# A nanobody against an integrase-like protein from Fibrobacter

The binder covers a mostly helical surface of a Fibrobacter integrase-like protein, taking in an adjoining acidic loop and part of a strand. The target sequence may represent a single domain.

Target: MDVGPSAPPMMPMDAASPSENPPNATHRKYPYLLRGVKVTHVNQEWSTDITYIRLKHGFVYLTAIIDWYSRRILAWRLSNSLSSDFCVDVLLEAVGKYGWPEVFNTDQGSQYTSEKFTKCFEDEGCTAKLSMDGKGRSLDNVYIERFWRTLKYEDIYLKGYMDMKECFKGIKSFIDRYNDRRRHSSLENHTPSEVYFNHVVLKVAA

Starting nanobody (VHH): DVQLQASGGGSVQAGGSLRLSCVASQNISDFYQMGWYRQVPGSQRERVALILIYGISYAGSVEGRFTISRDNAKNSIYLQMNNLKPEDSAVYYCRALTRNFYWGQGTQVTVSS

Folding the sequences together gives this model.
Amino acid sequence: MDVGPSAPPMMPMDAASPSENPPNATHRKYPYLLRGVKVTHVNQEWSTDITYIRLKHGFVYLTAIIDWYSRRILAWRLSNSLSSDFCVDVLLEAVGKYGWPEVFNTDQGSQYTSEKFTKCFEDEGCTAKLSMDGKGRSLDNVYIERFWRTLKYEDIYLKGYMDMKECFKGIKSFIDRYNDRRRHSSLENHTPSEVYFNHVVLKVAA
Amino acid sequence: DVQLQASGGGSVQAGGSLRLSCVASQNISDFYQMGWYRQVPGSQRERVALILIYGISYAGSVEGRFTISRDNAKNSIYLQMNNLKPEDSAVYYCRALTRNFYWGQGTQVTVSS
Repeated sequence: MDVGPSAPPMMPMDAASPSENPPNATHRKYPYLLRGVKVTHVNQEWSTDITYIRLKHGFVYLTAIIDWYSRRILAWRLSNSLSSDFCVDVLLEAVGKYGWPEVFNTDQGSQYTSEKFTKCFEDEGCTAKLSMDGKGRSLDNVYIERFWRTLKYEDIYLKGYMDMKECFKGIKSFIDRYNDRRRHSSLENHTPSEVYFNHVVLKVAA
Repeated sequence: DVQLQASGGGSVQAGGSLRLSCVASQNISDFYQMGWYRQVPGSQRERVALILIYGISYAGSVEGRFTISRDNAKNSIYLQMNNLKPEDSAVYYCRALTRNFYWGQGTQVTVSS
């Protein structure tokens, strides 16, 4: 089985790169809340990100929400368009399933600074604080970036999905196995779901 | 658009019971979350009880005394409040989470010493 080269980003990464285009000051609404914070329990910190996936017949966007302590993927969505609705839908599904985390972390992408997205955190039922990475780089994205790498190298690049429908079925199968069957040495040989649901206390914070 | 109608509030002596009801204008089987919050004047709304997909969540101050339940056929949730205390006095709001957040108009609960 051949491993194909990585697909280029669907987004114009050079136009959206934070290192090349300083953030608009009127779009900087939320501080970064995670400096120096150790992750010690489930639902302490969640993050989200968007990646693209190369298909034989185009590209799709994938977003997911990850709980840092357990590494569990809490919710995910595929879409052929990048919008605030896409990000809101995955957020509200995760919150509906699991409740709010203490902190929800994003980058400063336009989908996350939009009024539709940020208003979710202004609802009187929200107990989470919204945290946004500053200066166009995030040391805290390592959890979801590691997941993206795992998904792409172990599934996406090997399968070469034809279209969005096939990709959806493949990703669903992969994430279900990742959550429920994949044991991690960093989780003391537990699965993400075991750590998340059974309140496993790890000797070393994830 | 979802409308939520809460009822069942009233006045009761400490140690008494009340049952709140909340009826939704749409089928609740597809909702991500429904539950109850309460608010004392001058404070933010605080969680009382929520039905989540993966469980039921209670505030620590009401656990063991309050029970939330759901009846999908009636598009309703209920809050059974037993052994009420004066500190339970508040306006109680029904809340639903779908692809949006929805709040009911609230129902007053007053517990006298």

Residues are numbered sequentially along each chain, not by an antibody scheme. Nothing here is measured in a laboratory: structures and outcomes are all computed predictions.

Initially, the binder's CDR1 and CDR2 lie along target residues L92 to G99, while CDR3 and the framework reach the loop D123–G125. Each trial mutates the working design, the best so far, and is compared with it.

## The helix face and its hydrophobic patch

Trial 1. Q33A with L52G is likely a large setback. In the working design, Q33 of CDR1 hydrogen-bonds to the backbone of target V95, and L52 of CDR2 rests on target G99. Both side chains are cut back, plausibly removing that support. The variant has no reliable pose, so its contacts are unknown.

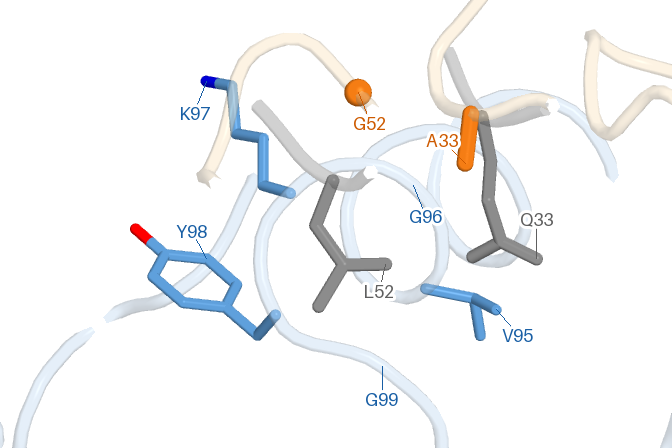
Q33A and L52G overlaid on the earlier pose near target V95–G99, with old side chains gray, new ones orange and target residues blue. The close-ups each come from a single predicted structure, whose polar contacts are dashed; the description keeps to bonds found in a majority of the models.

Trial 2. The Y32N, Y54R variant is predicted to have much lower affinity. Binder Y32 hydrogen-bonds to target R77 and covers L92, E93 and G96, while binder Y54 lies against target K97, Y98 and F197. The variant cannot be placed with confidence. Asparagine may be too short, and arginine may be repelled by K97.

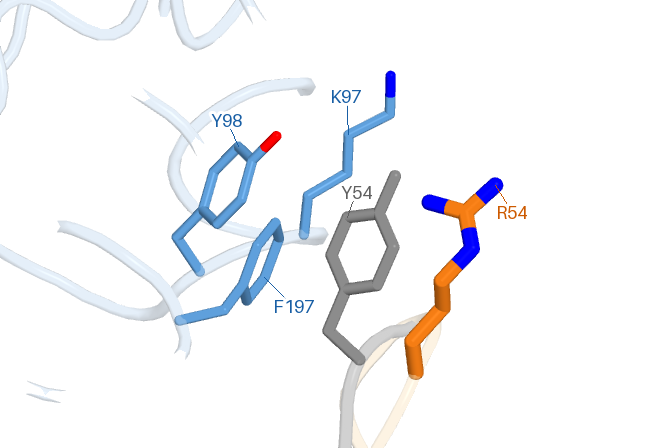
Y54R overlaid on the earlier pose near target K97, Y98 and F197.

Trial 3. With Y32S and F101L, predicted binding drops sharply. F101 in CDR3 sits against target L92, W100, C120 and D123. Leucine keeps its hydrophobic character, whereas serine gives up the reach and broad face of Y32. No clear pose emerges, and either mutation could be responsible.

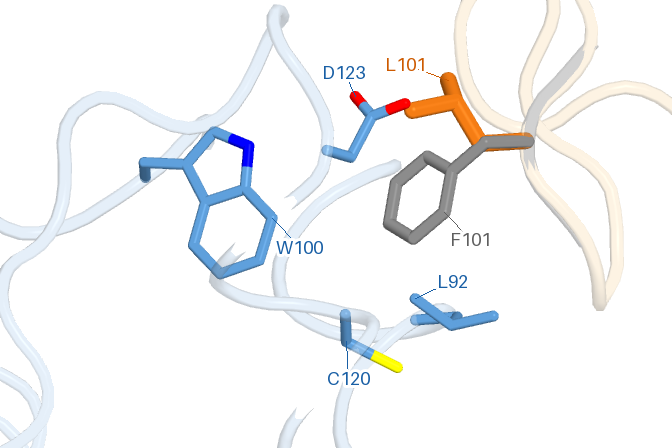
F101L overlaid on the earlier pose near target L92, W100, C120 and D123.

Trial 4. Y32E with L52M is likely a major step back, with no dependable binding geometry. Glutamate would replace a ring lying on target E93 with a like charge, a plausible penalty. Methionine is a milder substitute for the leucine at target G99, but its effect is not isolated.

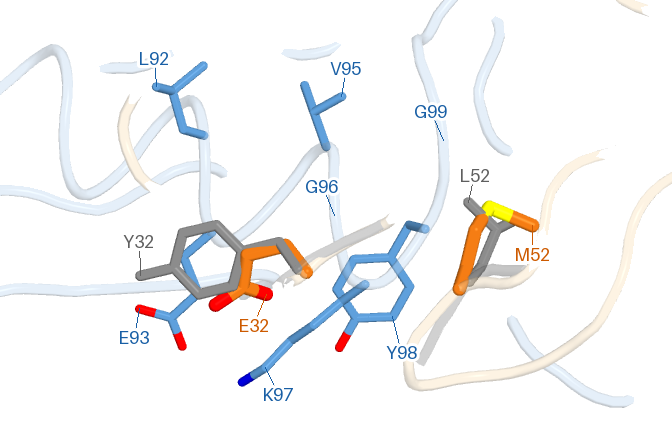
Y32E and L52M overlaid on the earlier pose near target L92, E93 and V95–G99.

Trial 5. The Y54N, F101M variant has higher predicted affinity and becomes the working design. N54 makes no lasting contact, giving up the tyrosine's packing. M101 keeps target L92, C120 and D123 but loses W100. Binder Y32 gains a hydrogen bond to target D89, which binder R99 now also touches, while contacts from Y32 to G96, L52 to G99 and L97 to L92 disappear. Flexible methionine may let the binder settle toward D89, though the two mutations cannot be separated.

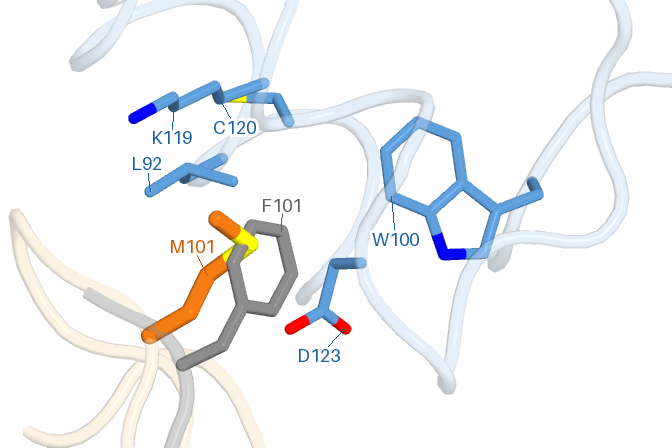
F101M beside target L92, W100, K119, C120 and D123.

## CDR3 and the charged residues

Trial 6. With T98K and R99Y, modelled binding falls steeply. In CDR3, T98 only grazes target L92, while R99 forms a salt bridge with target D89, albeit near the like-charged R77. Tyrosine cannot keep that bridge, which may explain why the variant finds no convincing pose; lysine could also contribute.

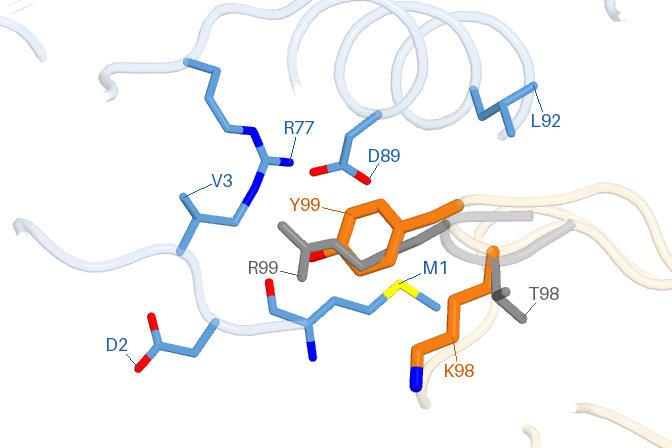
T98K and R99Y overlaid on the earlier pose near target R77, D89 and L92.

Trial 7. I53Q with T98Y is likely an improvement, and both are carried forward. Q53 in CDR2 lies against target K97 as isoleucine does, and binder Y98 has no persistent target contact. A polar amide may suit the lysine's surroundings, but the contacts do not explain the gain.

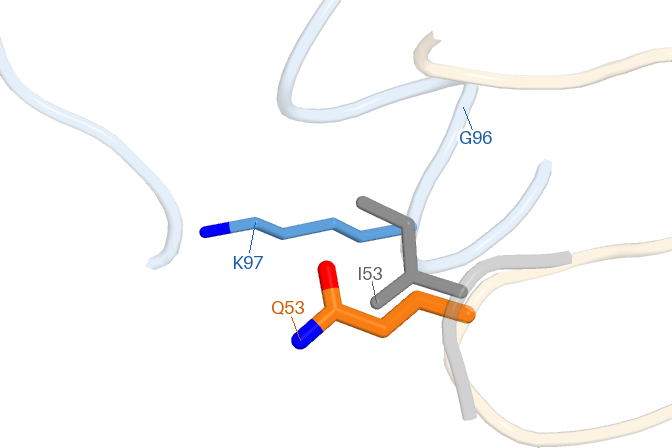
I53Q beside target G96 and K97.

Trial 8. The R95N, R99Y variant is expected to bind far more weakly. It removes two CDR3 arginines: R95, salt-bridged to target D123, and R99, which leans on target D89. Its pose is unresolved, consistent with an acidic surface losing its positive partners.

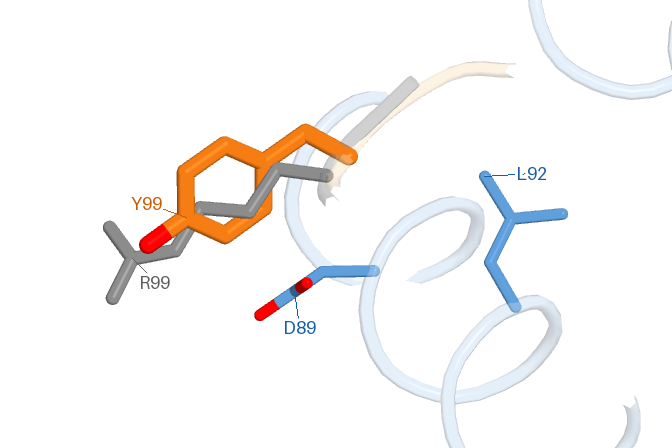
R99Y overlaid on the earlier pose near target D89 and L92.

Trial 9. With Y32R and R99Y, predicted binding goes down heavily, and no pose can be trusted. Binder Y32 bridges target R77 and D89 with hydrogen bonds. Arginine there might attract D89 but repel R77, and R99 is lost as well.

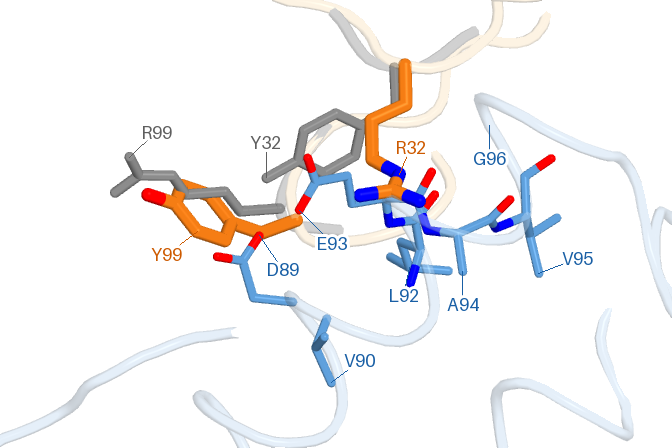
Y32R and R99Y overlaid on the earlier pose near target D89, L92, E93 and G96.

Trial 10. R99N with M101N is likely a severe loss. The variant's placement is uncertain, but short, neutral amides seem poor substitutes both for a positive charge beside target D89 and for a hydrophobic chain against target L92 and C120.

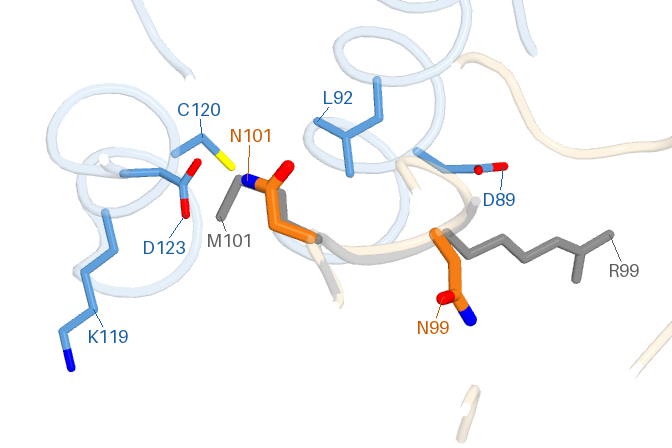
R99N and M101N overlaid on the earlier pose near target D89, L92, C120 and D123.

## Around the helix end at G96 and K97

Trial 11. The L52I, Y98N variant is strongly affinity-reducing in the prediction and has no well-defined pose. Binder L52 merely brushes target G96 and K97, and binder Y98 makes no stable contact, so lost contacts explain little. A change in loop shape is one possibility.

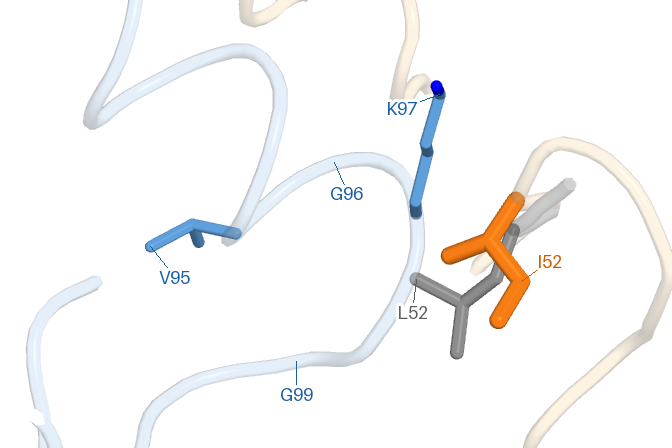
L52I overlaid on the earlier pose near target V95, G96, K97 and G99.

Trial 12. With Q53K and Y98T, computed binding declines greatly. K53 still lies against target K97, and the restored T98 again skims target L92. Repulsion between the two lysines is a reasonable inference, although removing the tyrosine may matter too.

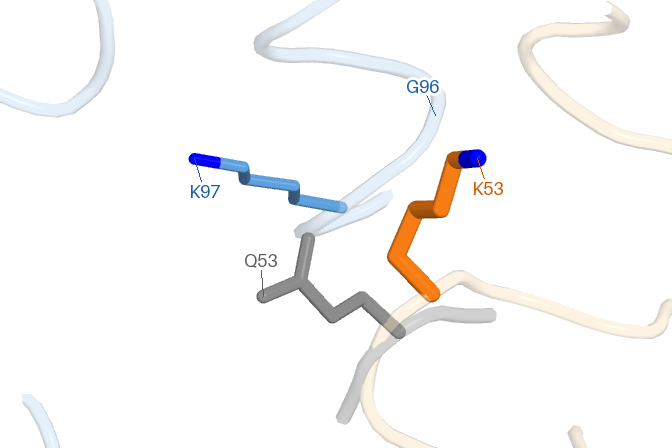
Q53K beside target G96 and K97.

Trial 13. Y32W with Q53N is likely a large setback. W32 covers target L92, E93, G96 and K97 but lacks tyrosine's hydrogen bonds to R77 and D89. N53 adds a backbone-to-backbone bond with target K97 and contact with target Y98, and binder Q33 and L52 also gain contacts at this end of the helix. In CDR3, however, L97 loses target V95, R99 loses D89 and M101 loses L92. The added packing apparently fails to compensate.

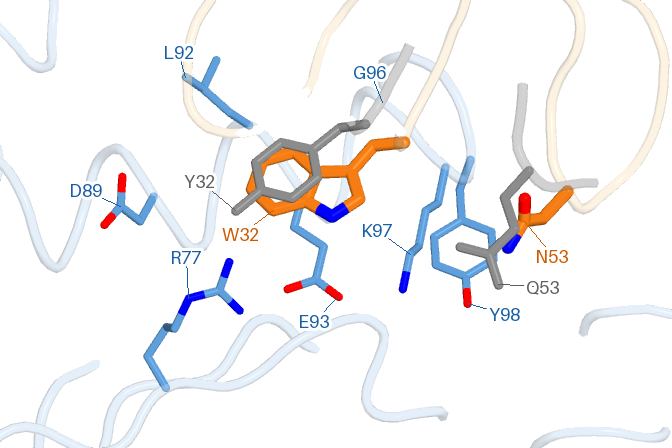
Y32W and Q53N beside target R77, D89, L92, E93 and G96–Y98.

Trial 14. The L97V variant is predicted to be roughly affinity-neutral and is not kept. The smaller CDR3 side chain trades target V95 for L92 and G96. Binder Y32, Q33 and Q53 gain interactions at target G96 and K97, while Y32 loses its bond to D89, R99 leaves D89 and M101 leaves C120. These shifts appear to cancel.

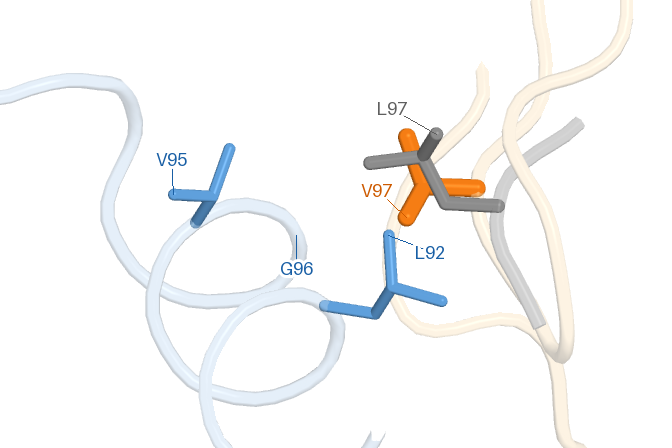
L97V beside target L92, V95 and G96.

Trial 15. With L52H, predicted binding goes up, and the mutation joins the working design. Like leucine, histidine only lightly touches target G96 and K97. Binder Q33 gives up its hydrogen bond to the backbone of target V95 and now bonds to that of G96. A polar ring may suit this exposed helix end, but no new contact from H52 accounts for the gain.

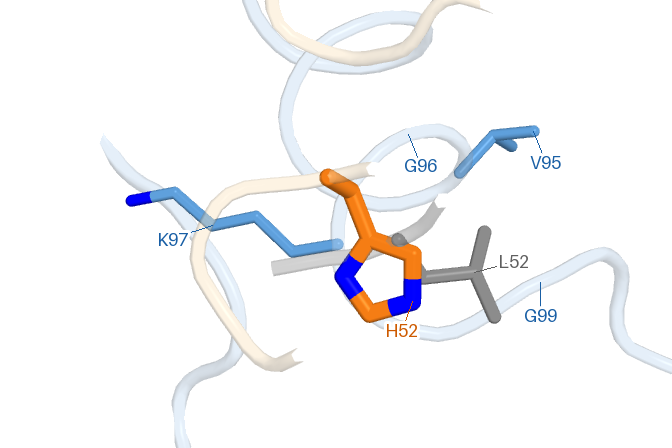
L52H beside target V95, G96, K97 and G99.

Trial 16. Q33G with N100S is likely much worse. Glycine loses the hydrogen bond to target G96 and most of the packing there, while S100 in CDR3, like asparagine, hardly reaches target L92. Binder H52 gains packing and a hydrogen bond to the backbone of target K97, and R99 gains a salt bridge to D89. The lost glutamine is the likelier cause, though it is not isolated.

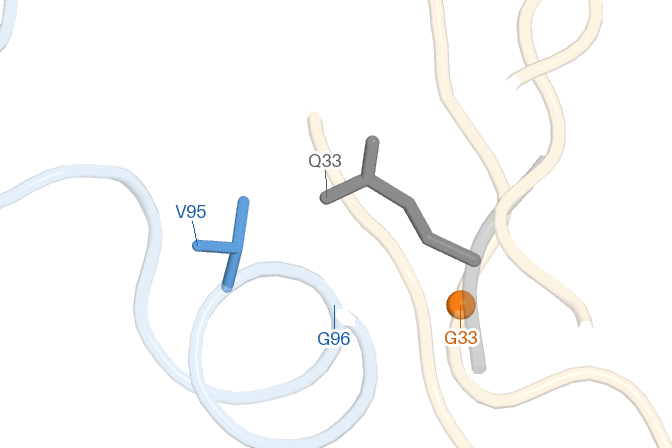
Q33G beside target V95 and G96.

## The interface as a whole

The best design comes from trial 15 and carries L52H, I53Q, Y54N, T98Y and F101M. It is predicted to bind far better than the start, with a confidently modelled interface in which N54 hydrogen-bonds to the backbone of target K97.

Final design: DVQLQASGGGSVQAGGSLRLSCVASQNISDFYQMGWYRQVPGSQRERVALIHQNGISYAGSVEGRFTISRDNAKNSIYLQMNNLKPEDSAVYYCRALYRNMYWGQGTQVTVSS

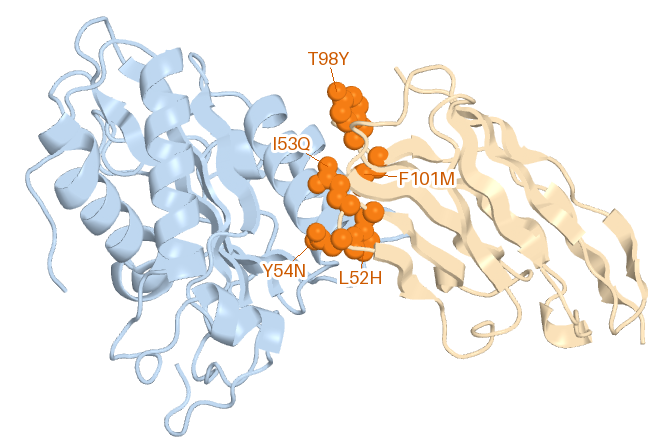
The final complex, with the target pale blue, the binder pale orange and side chains that differ from the start as orange spheres.

The predictions favor tyrosine at binder position 32, its ring on target L92 and E93 and its hydroxyl available to R77 and D89. They favor glutamine at 33 to bond with the helix backbone, and a hydrophobic side chain such as methionine at 101 against target L92 and C120. Binder arginines face the acidic residues: R95 at D123, R99 at D89 and framework R45 at E124. Framework Y37 and W103, never varied, also hold the target's loop.

Near target G96 and K97, the favored CDR2 residues are polar and largely uncharged: H52, Q53 and N54. Binder position 97 accepts leucine or valine, and tyrosine is retained at 98 without a clear role. The changes to avoid are replacing Y32, truncating Q33, removing the CDR3 arginines, putting a short polar residue at 101 and placing positive charge beside target K97. Each of these cautions rests on paired mutations, so they are inferences about individual positions.